A nanobody against a Brevibacterium sediminis transcriptional regulator

How does a binder grip a largely helical surface where small, greasy side chains lie among polar groups? Nonpolar patches need a close fit, while any buried charge or backbone oxygen needs a partner to replace the water it loses. That is the problem posed by this site on a transcriptional regulator from Brevibacterium sediminis. Every structure here, like every gain, loss or tie, is a computational estimate and not a measurement.

The target, possibly one domain of the protein: MIHSSIRLQVRAVLVASASPVRFSKVQTALGITDSHLSKNVGVLLDAGYADQSKHSAQEGARSHSVTMLALTSEGRTAYRGHAAWLEHLTRARAQS

The starting nanobody: EVQLVESGGGLVQAGGSLRLSCVASGITESRIVMAWYRQPPGNERDWVATIVGSLTFYADSVKGRFTVSRDNAKNTLYLQMNSLEPEDTATYYCWDYIEDIWGQGTLVTVSS

Backbone model:
């Protein structure tokens, strides 16, 4: 059984985006909690595979902080090699 | 304007199968990331499965029983549900990453 890690899932979603993505959108894409995503993003940040930034967003009269996530170039390169291998495995199993 | 329409829900006995469809209309861009969620009666919306390109990810509760797939030519996302259990009773929603929109849902009822 191939174990799929949350960090692989986060990288897959971020690679699919051309630009930085709201933290909450990644949560919706993967159905994971704030704390689980935060822990896994932290690992990616520490490894140099991701960046995070906070931006102000205006909704009506209220301003609030929005966390944006993106992969670094190193993170995208590492993911593409791993994803190609996983896609091969998925295709092979579907044909069996 | 982009819209998502789910279909294929219904009443089924435990152990049975259903296939749900989610048709995306009003679009010209490929939908690389899409997801299925479900909302059991009186409960919050729970994540079921996500497709990213050709990769698929599943909640532990459905792994091995549910399969997400898509037909890009028809702009349709599918959820094949096998070995259904009463706990799978919920309204099932599809979600599109690019537009960040939800369909209106299709009800699945699994009786014992």
């Amino acid at each position: 059984m191939i174990h799929s890690s949350i960090r692989l899932q986060v990288r897959a979603v971020l690679v699919a985006s051309a630009s930085p993505v709201r933290f909450s959108k990644v949560q919706t894409a993967l159905g994971i909690t704030d704390s689980h995503l935060s822990k896994n993003v932290g690992v990616l940040l520490d490894a140099g595979y991701a960046d995070q930034s906070k931006h102000s967003a205006q909704e009506g009269a209220r301003s609030h902080s929005v966390t944006m996530l993106a992969l670094t170039s190193e993170g995208r390169t590492a993911y593409r090699g791993h994803a190609a291998w996983l896609e091969h495995l998925t295709r092979a199993r579907a044909q069996s | 304007e982009v819209q998502l329409v789910e279909s294929g829900g219904g009443l089924v006995q435990a152990g049975g199968s259903l296939r749900l469809s989610c048709v995306a209309s009003g679009i010209t861009e490929s939908r690389i990331v899409m997801a299925w969620y479900r909302q059991p009666p009186g409960n919050e919306r729970d994540w079921v499965a996500t497709i990213v390109g050709s990769l698929t990810f599943y909640a532990d509760s459905v792994k091995g029983r549910f399969t997400v797939s898509r037909d890009n030519a028809k702009n349709t996302l599918y959820l094949q549900m096998n070995s259904l259990e009463p706990e799978d009773t919920a309204t099932y929603y599809c979600w599109d990453y690019i537009e960040d929109i939800w369909g209106q849902g299709t009800l699945v009822t699994v009786s014992s």

Numbering runs sequentially along each chain, without an antibody scheme. Each variant is built on and compared with the best design so far, called the reference. Substitutions are always in the binder.

Initially, the binder's framework residues Tyr37 and Trp102 lie against target Thr28, with Tyr37 hydrogen-bonding to its backbone, while binder Trp47 covers target Leu30 and Gly31. The CDR2 and CDR3 loops supply the other main contacts.

Problem: What is the net effect on binding of Y97D with I98W?

Solution: A large predicted loss. In CDR3, Tyr97 rests on target Val13, Lys25 and Ala29, and hydrogen-bonds to Ser17 and, through its backbone, Lys25. Binder Ile98 only grazes that lysine. The variant has no reliable pose, perhaps because a short, charged aspartate cannot replace the ring's nonpolar contacts, though the bulky tryptophan may contribute.

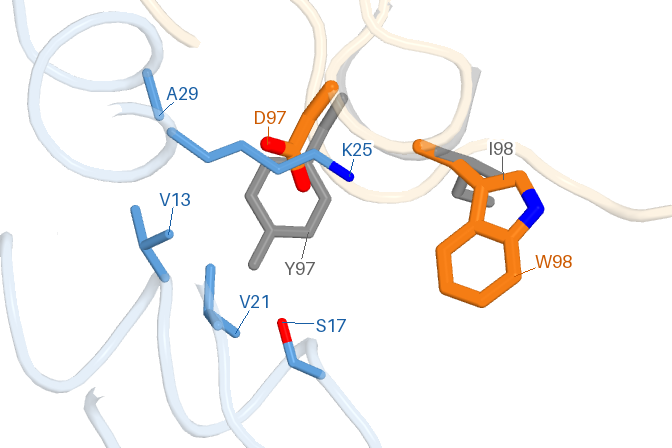
Y97D and I98W on the reference pose near target Val13, Ser17 and Lys25, with old side chains gray, new ones orange and target residues blue. Each close-up shows one of several predicted models, with close polar atoms joined by dashes; a bond that most other predictions lack is treated as absent in the text.

Problem: Say we introduce V52Y and I98F. Gain, loss, or no real change?

Solution: A large loss is predicted. Val52 in CDR2 sits against target Ala12, Ile98 skims target Lys25, and with both made aromatic no convincing complex forms. A ring may be too big for the space beside Ala12, but the two effects cannot be separated.

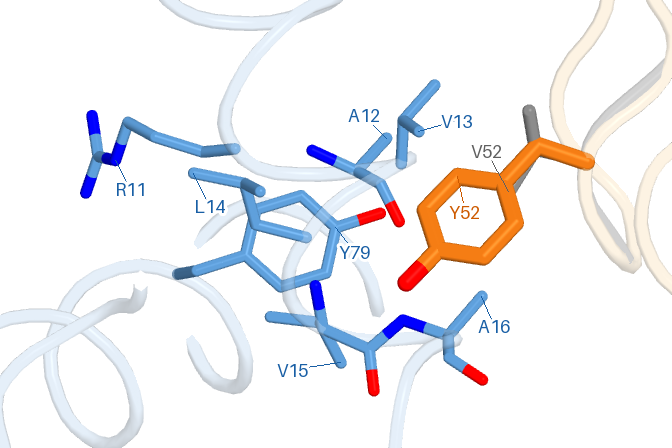
V52Y on the reference pose near target Ala12, Val13 and Ala16.

Problem: Does binding get worse or better with I32L and T50S?

Solution: Worse, by the prediction. In CDR1, Leu32 gives up isoleucine's faint touch on target Ala16. In CDR2, Ser50 keeps threonine's hydrogen bond to the backbone of target Ala29, and binder Asp100 gains contact with target Lys25. These small shifts do not clearly explain the decline.

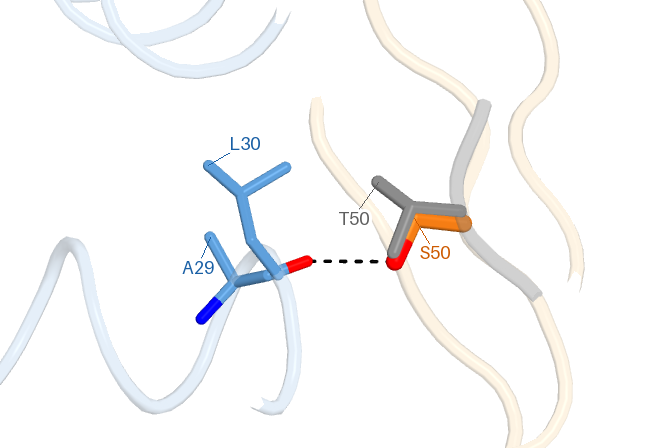
T50S beside target Ala29 and Leu30.

Problem: Would V33L with F57Y disrupt binding?

Solution: Yes, severely, in the model. Val33 in CDR1 brushes target Ala16 and Ala29, and Phe57 in CDR2 lies against target Gln9. Adding just a carbon to one and a hydroxyl to the other leaves no dependable pose, so the cause stays unclear.

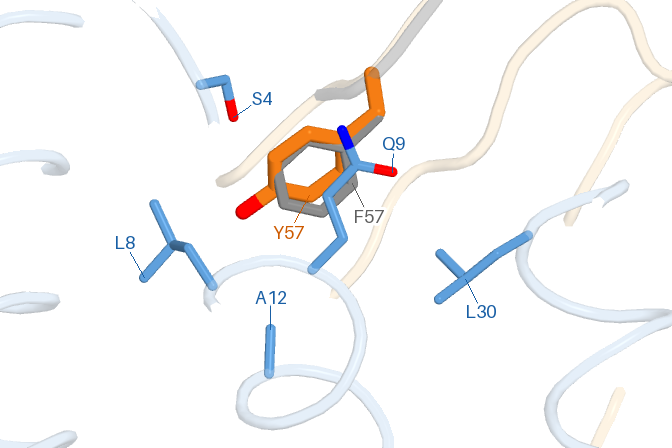
F57Y on the reference pose near target Leu8, Gln9 and Leu30.

Problem: Tighter or looser after S54Y and L55I?

Solution: Neither, as computed, so the reference stands. In CDR2, Ser54 just reaches target Glu87 and Leu55 leans on target Leu86. Neither replacement holds a steady contact, which suggests that those interactions contribute little.

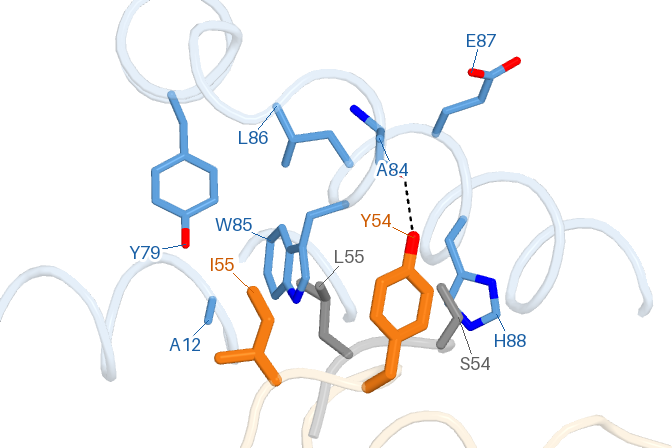
L55I and S54Y near target Leu86 and Glu87.

Problem: Do I32W and W95T leave affinity intact?

Solution: No, predicted affinity drops sharply. Binder Ile32 hardly meets target Ala16, but Trp95 in CDR3 spreads across target Lys25, Thr28 and Ala29. No credible pose survives. Threonine probably cannot cover what the broad indole ring does, although crowding at position 32 is also possible.

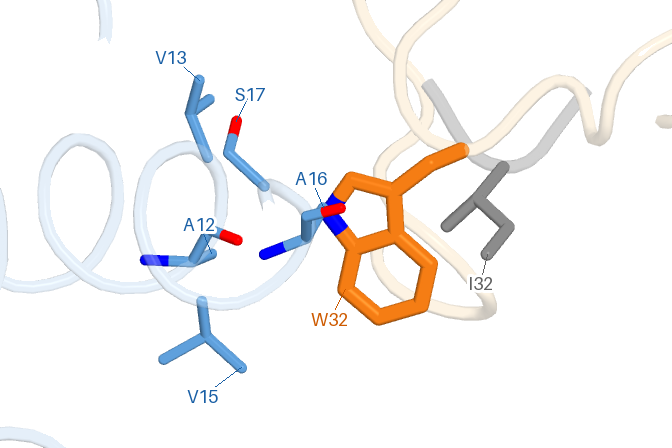
I32W on the reference pose near target Val13, Ala16 and Ser17.

Problem: What is the net effect of S54Y with L55Y?

Solution: Essentially none on predicted binding. Binder Tyr54 again loses serine's light contact with target Glu87, while Tyr55 trades leucine's packing on target Leu86 for a glancing touch on His82. This stretch of CDR2 seems to tolerate large rings without profiting from them.

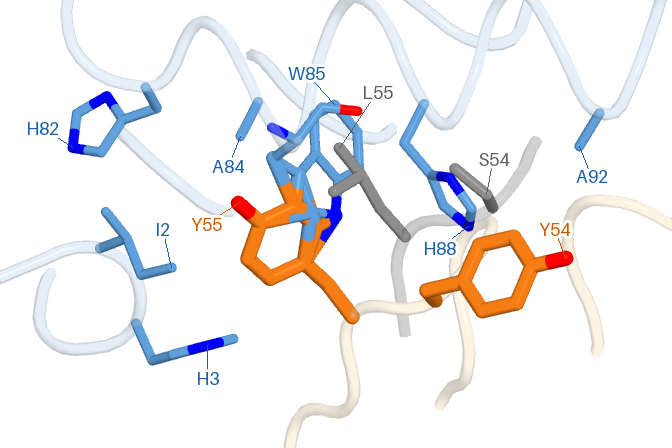
L55Y and S54Y near target His82, Trp85 and His88.

Problem: Suppose we make S54N and Y97R. Gain, loss, or no real change?

Solution: A heavy computed loss, with no trustworthy pose. Binder Ser54 has only its marginal contact with target Glu87 to lose, so suspicion falls on position 97. Arginine there would bring positive charge to a nonpolar patch beside the target's positive Lys25.

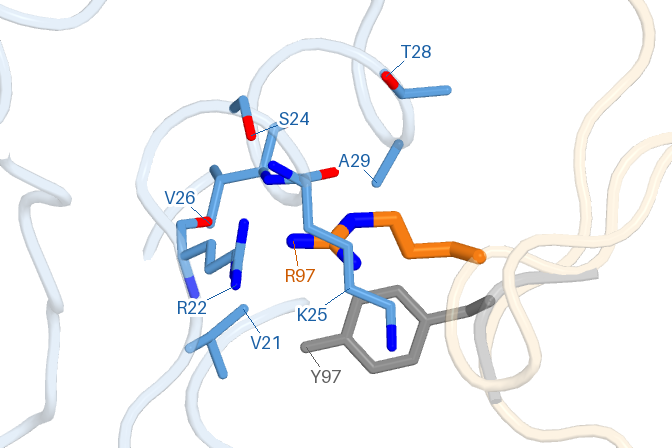
Y97R on the reference pose near target Val21, Arg22 and Lys25.

Problem: Is binding worse or better with F57Y and Y97P?

Solution: Much worse, most likely, and the model settles on no pose. The binder's ring against target Gln9 gains a hydroxyl, and the one over target Val13 and Ala29 disappears. Proline also constrains the loop and lacks an amide hydrogen, which could upset the backbone bond to target Lys25.

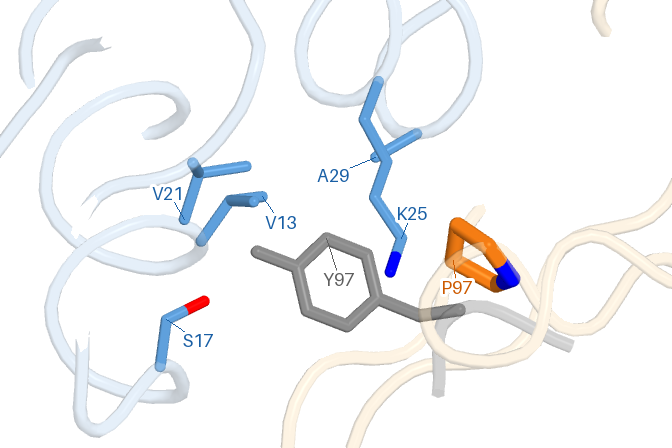
Y97P on the reference pose near target Val13, Lys25 and Ala29.

Problem: Would V52K and S54H disrupt binding?

Solution: Yes, predicted binding collapses, leaving no reliable arrangement. Binder Ser54 is peripheral, near target Glu87, whereas Val52 makes a nonpolar contact with target Ala12. Both lysine and the earlier tyrosine accompany large losses, hinting that position 52 prefers something compact and greasy.

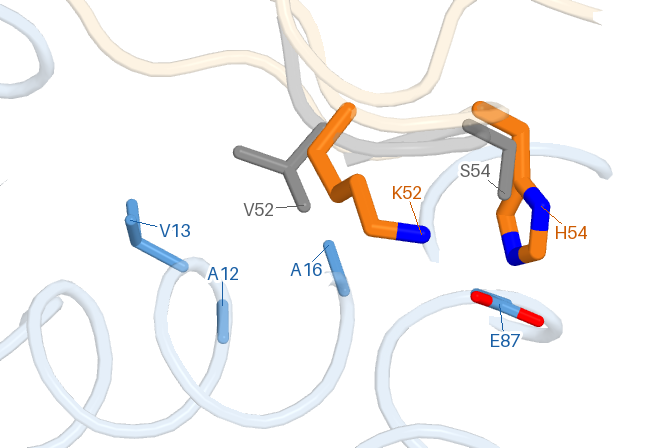
V52K and S54H on the reference pose near target Ala12, Val13 and Glu87.

Problem: Tighter or looser after F57E and Y97A?

Solution: Far looser, the calculation says, with no convincing placement. The binder loses both the ring against target Gln9 and the ring over Val13, Lys25 and Ala29. Alanine is nonpolar but probably too short to fill in, and glutamate's share of the damage is unknown.

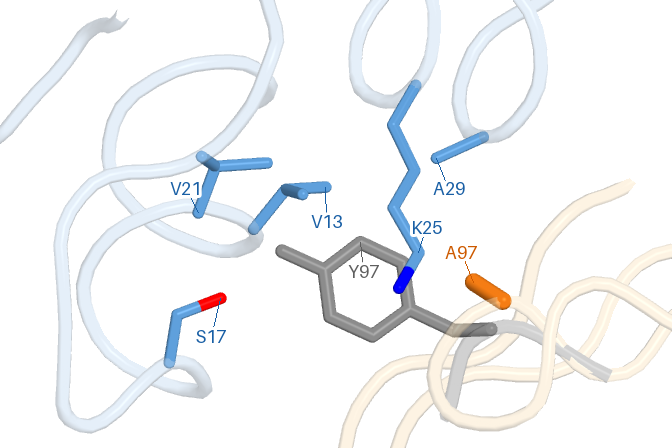
Y97A on the reference pose near target Val13, Val21 and Ala29.

Problem: Do L55I and Y97K leave affinity intact?

Solution: No, computed affinity falls steeply and no pose is dependable. L55I, which alters the contact with target Leu86, was tolerated alongside S54Y. That points to binder Lys97, which would put a charge where tyrosine covers nonpolar surface next to target Lys25.

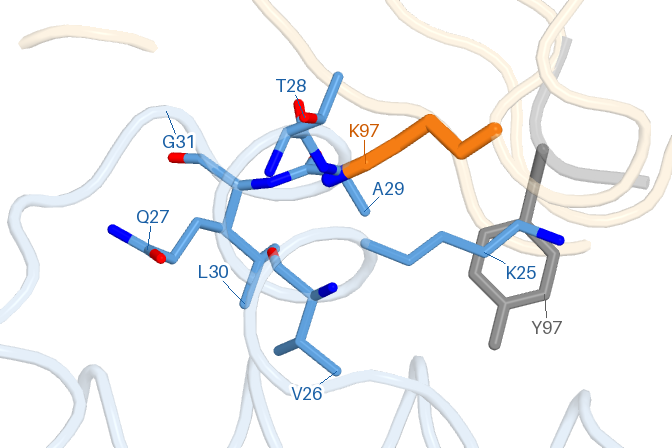
Y97K on the reference pose near target Lys25, Thr28 and Ala29.

Problem: What is the net effect of S54N with I98E?

Solution: A predicted gain, and this variant becomes the reference. Binder Asn54 drops serine's slight contact with target Glu87. Glu98 grazes target Lys25 as isoleucine does, and binder Asp100 now rests against that lysine. Extra negative charge near it may help, although no salt bridge is evident and neither substitution is tested alone.

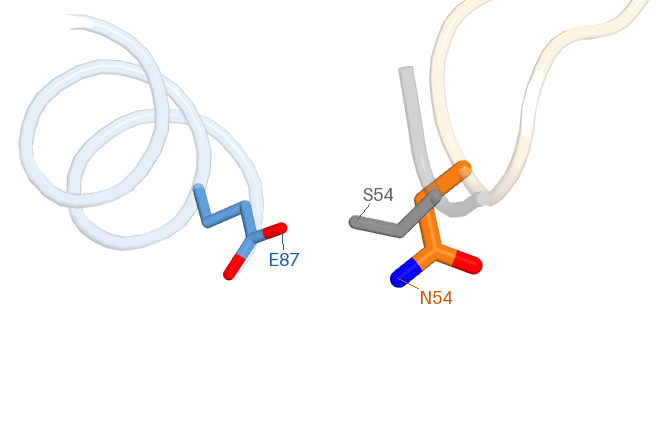
S54N near target Glu87.

Problem: Say we introduce V33L and F57R. Gain, loss, or no real change?

Solution: No real change is predicted, so neither is kept. Binder Leu33 packs against target Val13 and Ala29, where valine only brushes Ala16 and Ala29. Arg57 retains phenylalanine's contact with target Gln9, adds Ile6, and hydrogen-bonds to the Leu30 backbone. Binder Ile32 and Leu55 pick up target Ala16 and Leu8, respectively.

Meanwhile, binder Tyr97 loses target Ala29 and swaps its Ser17 hydrogen bond for one to the Val13 backbone. More contacts need not mean a better design. Since V33L is tolerated here, its earlier pairing with F57Y looks like the trouble in that variant.

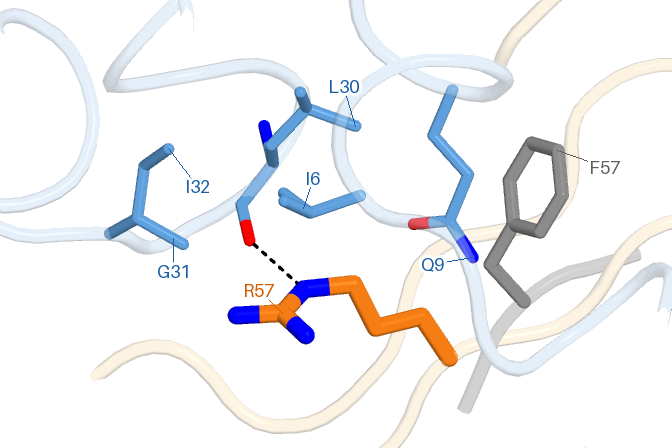
F57R among target Ile6, Gln9 and Leu30.

Problem: Does binding get worse or better with F57L and D100F?

Solution: Far worse, according to the model, which finds no secure pose. The binder gives up the ring on target Gln9 and, in CDR3, the aspartate against target Lys25. Losing a negative charge beside that lysine is a plausible cause, but Leu57 may share responsibility.

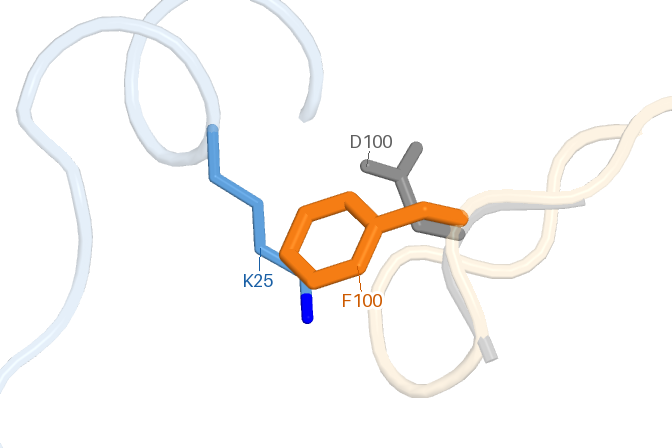
D100F on the reference pose beside target Lys25.

Problem: Would N54S and E99L disrupt binding?

Solution: No, they enhance predicted binding, giving a new reference. Neither position 54 in CDR2 nor 99 in CDR3 steadily touches the target before or after, and binder Asp100 loosens its contact with target Lys25. The contacts do not explain this gain. Ser54 is now restored, while Glu98 and Leu99 carry forward.

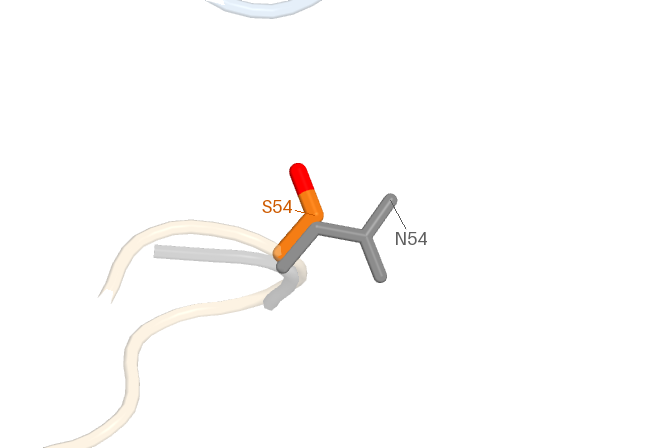
N54S, with no target residue near enough to draw.

Problem: Tighter or looser after L55A and D100F?

Solution: Much looser in the prediction, without a credible pose. In this reference, binder Leu55 only skims target Ala12 and Tyr79, and Asp100 only skims target Lys25. D100F now figures in two collapses, which casts suspicion on it even though it never appears alone.

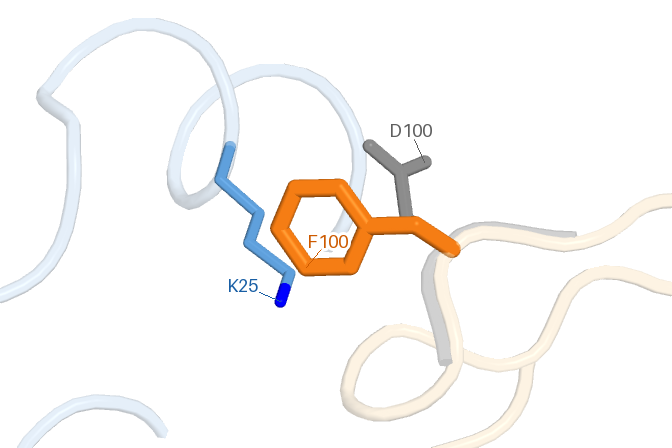
D100F placed on the reference pose next to target Lys25.

Problem: Do T28V and Y97L leave affinity intact?

Solution: Predicted affinity actually increases, and both substitutions join the reference. The binder's position 28, in CDR1, makes no steady contact either way. Leu97 gives up tyrosine's packing on target Val13, Lys25 and Ala29 and its bond to Ser17, but meets Val21 and keeps the backbone bond to Lys25.

Elsewhere, binder Ile32 settles against target Ala16, Thr50 against Ala29 and Val52 against Val13, while binder Glu98 loses a backbone bond to target Lys25. Leucine may stay greasy enough while letting its neighbors approach more closely, although T28V could contribute.

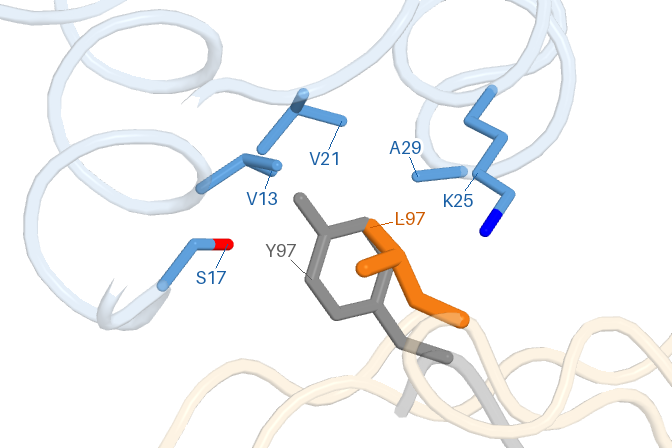
Y97L among target Val13, Ser17, Val21, Lys25 and Ala29.

Problem: What is the net effect of T50M with L97R?

Solution: A large predicted loss, with no reliable complex. Methionine lacks the hydroxyl with which binder Thr50 bonds to the backbone of target Ala29, and needs more room. Arginine replaces the leucine against target Val21 with a positive charge near Lys25. Either could be enough.

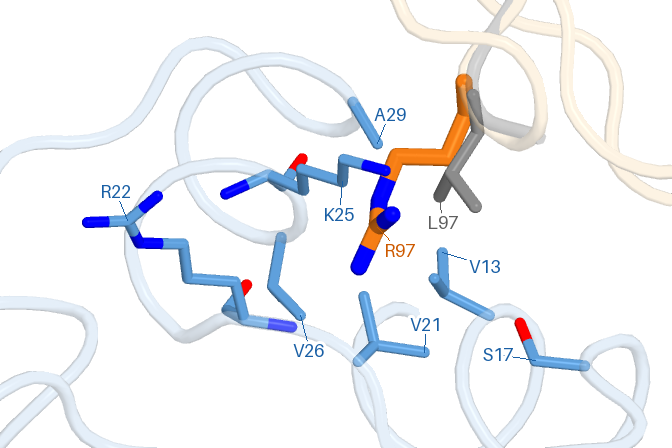
L97R on the reference pose near target Val21, Arg22 and Lys25.

The best design overall therefore carries T28V, Y97L, I98E and E99L. Its predicted binding is far better than the start's, with moderate confidence in the modelled interface.

Its sequence: EVQLVESGGGLVQAGGSLRLSCVASGIVESRIVMAWYRQPPGNERDWVATIVGSLTFYADSVKGRFTVSRDNAKNTLYLQMNSLEPEDTATYYCWDLELDIWGQGTLVTVSS

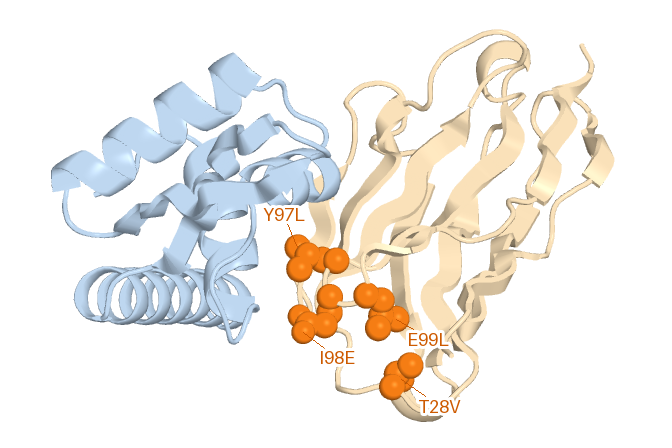
The whole final complex, with the target pale blue, the binder pale orange and side chains that differ from the start as orange spheres.

What does this target want? The predictions favor broad aromatic cover over its stretch from Thr28 to Gly31, supplied by binder Tyr37, Trp47, Trp95 and Trp102, though only Trp95 is probed here. Binder Tyr37 and Thr50 offer hydroxyls to the target backbone, while compact nonpolar Ile32 and Val52 fit against target Ala16, Ala12 and Val13. Position 57 meets target Gln9 with phenylalanine, or with arginine when paired with Leu33.

At binder position 97, the predictions favor a substantial, uncharged, hydrophobic side chain, with leucine in the best design, and a backbone bond to target Lys25. Acidic residues at 98 and 100 appear to suit that lysine, while 54 and 55 accept several alternatives. Bearing in mind that every substitution comes paired, the things to avoid are charge, proline or alanine at 97, long or bulky side chains at 50 and 52, a small residue at 95, and aromatic rings at 32, 98 and 100.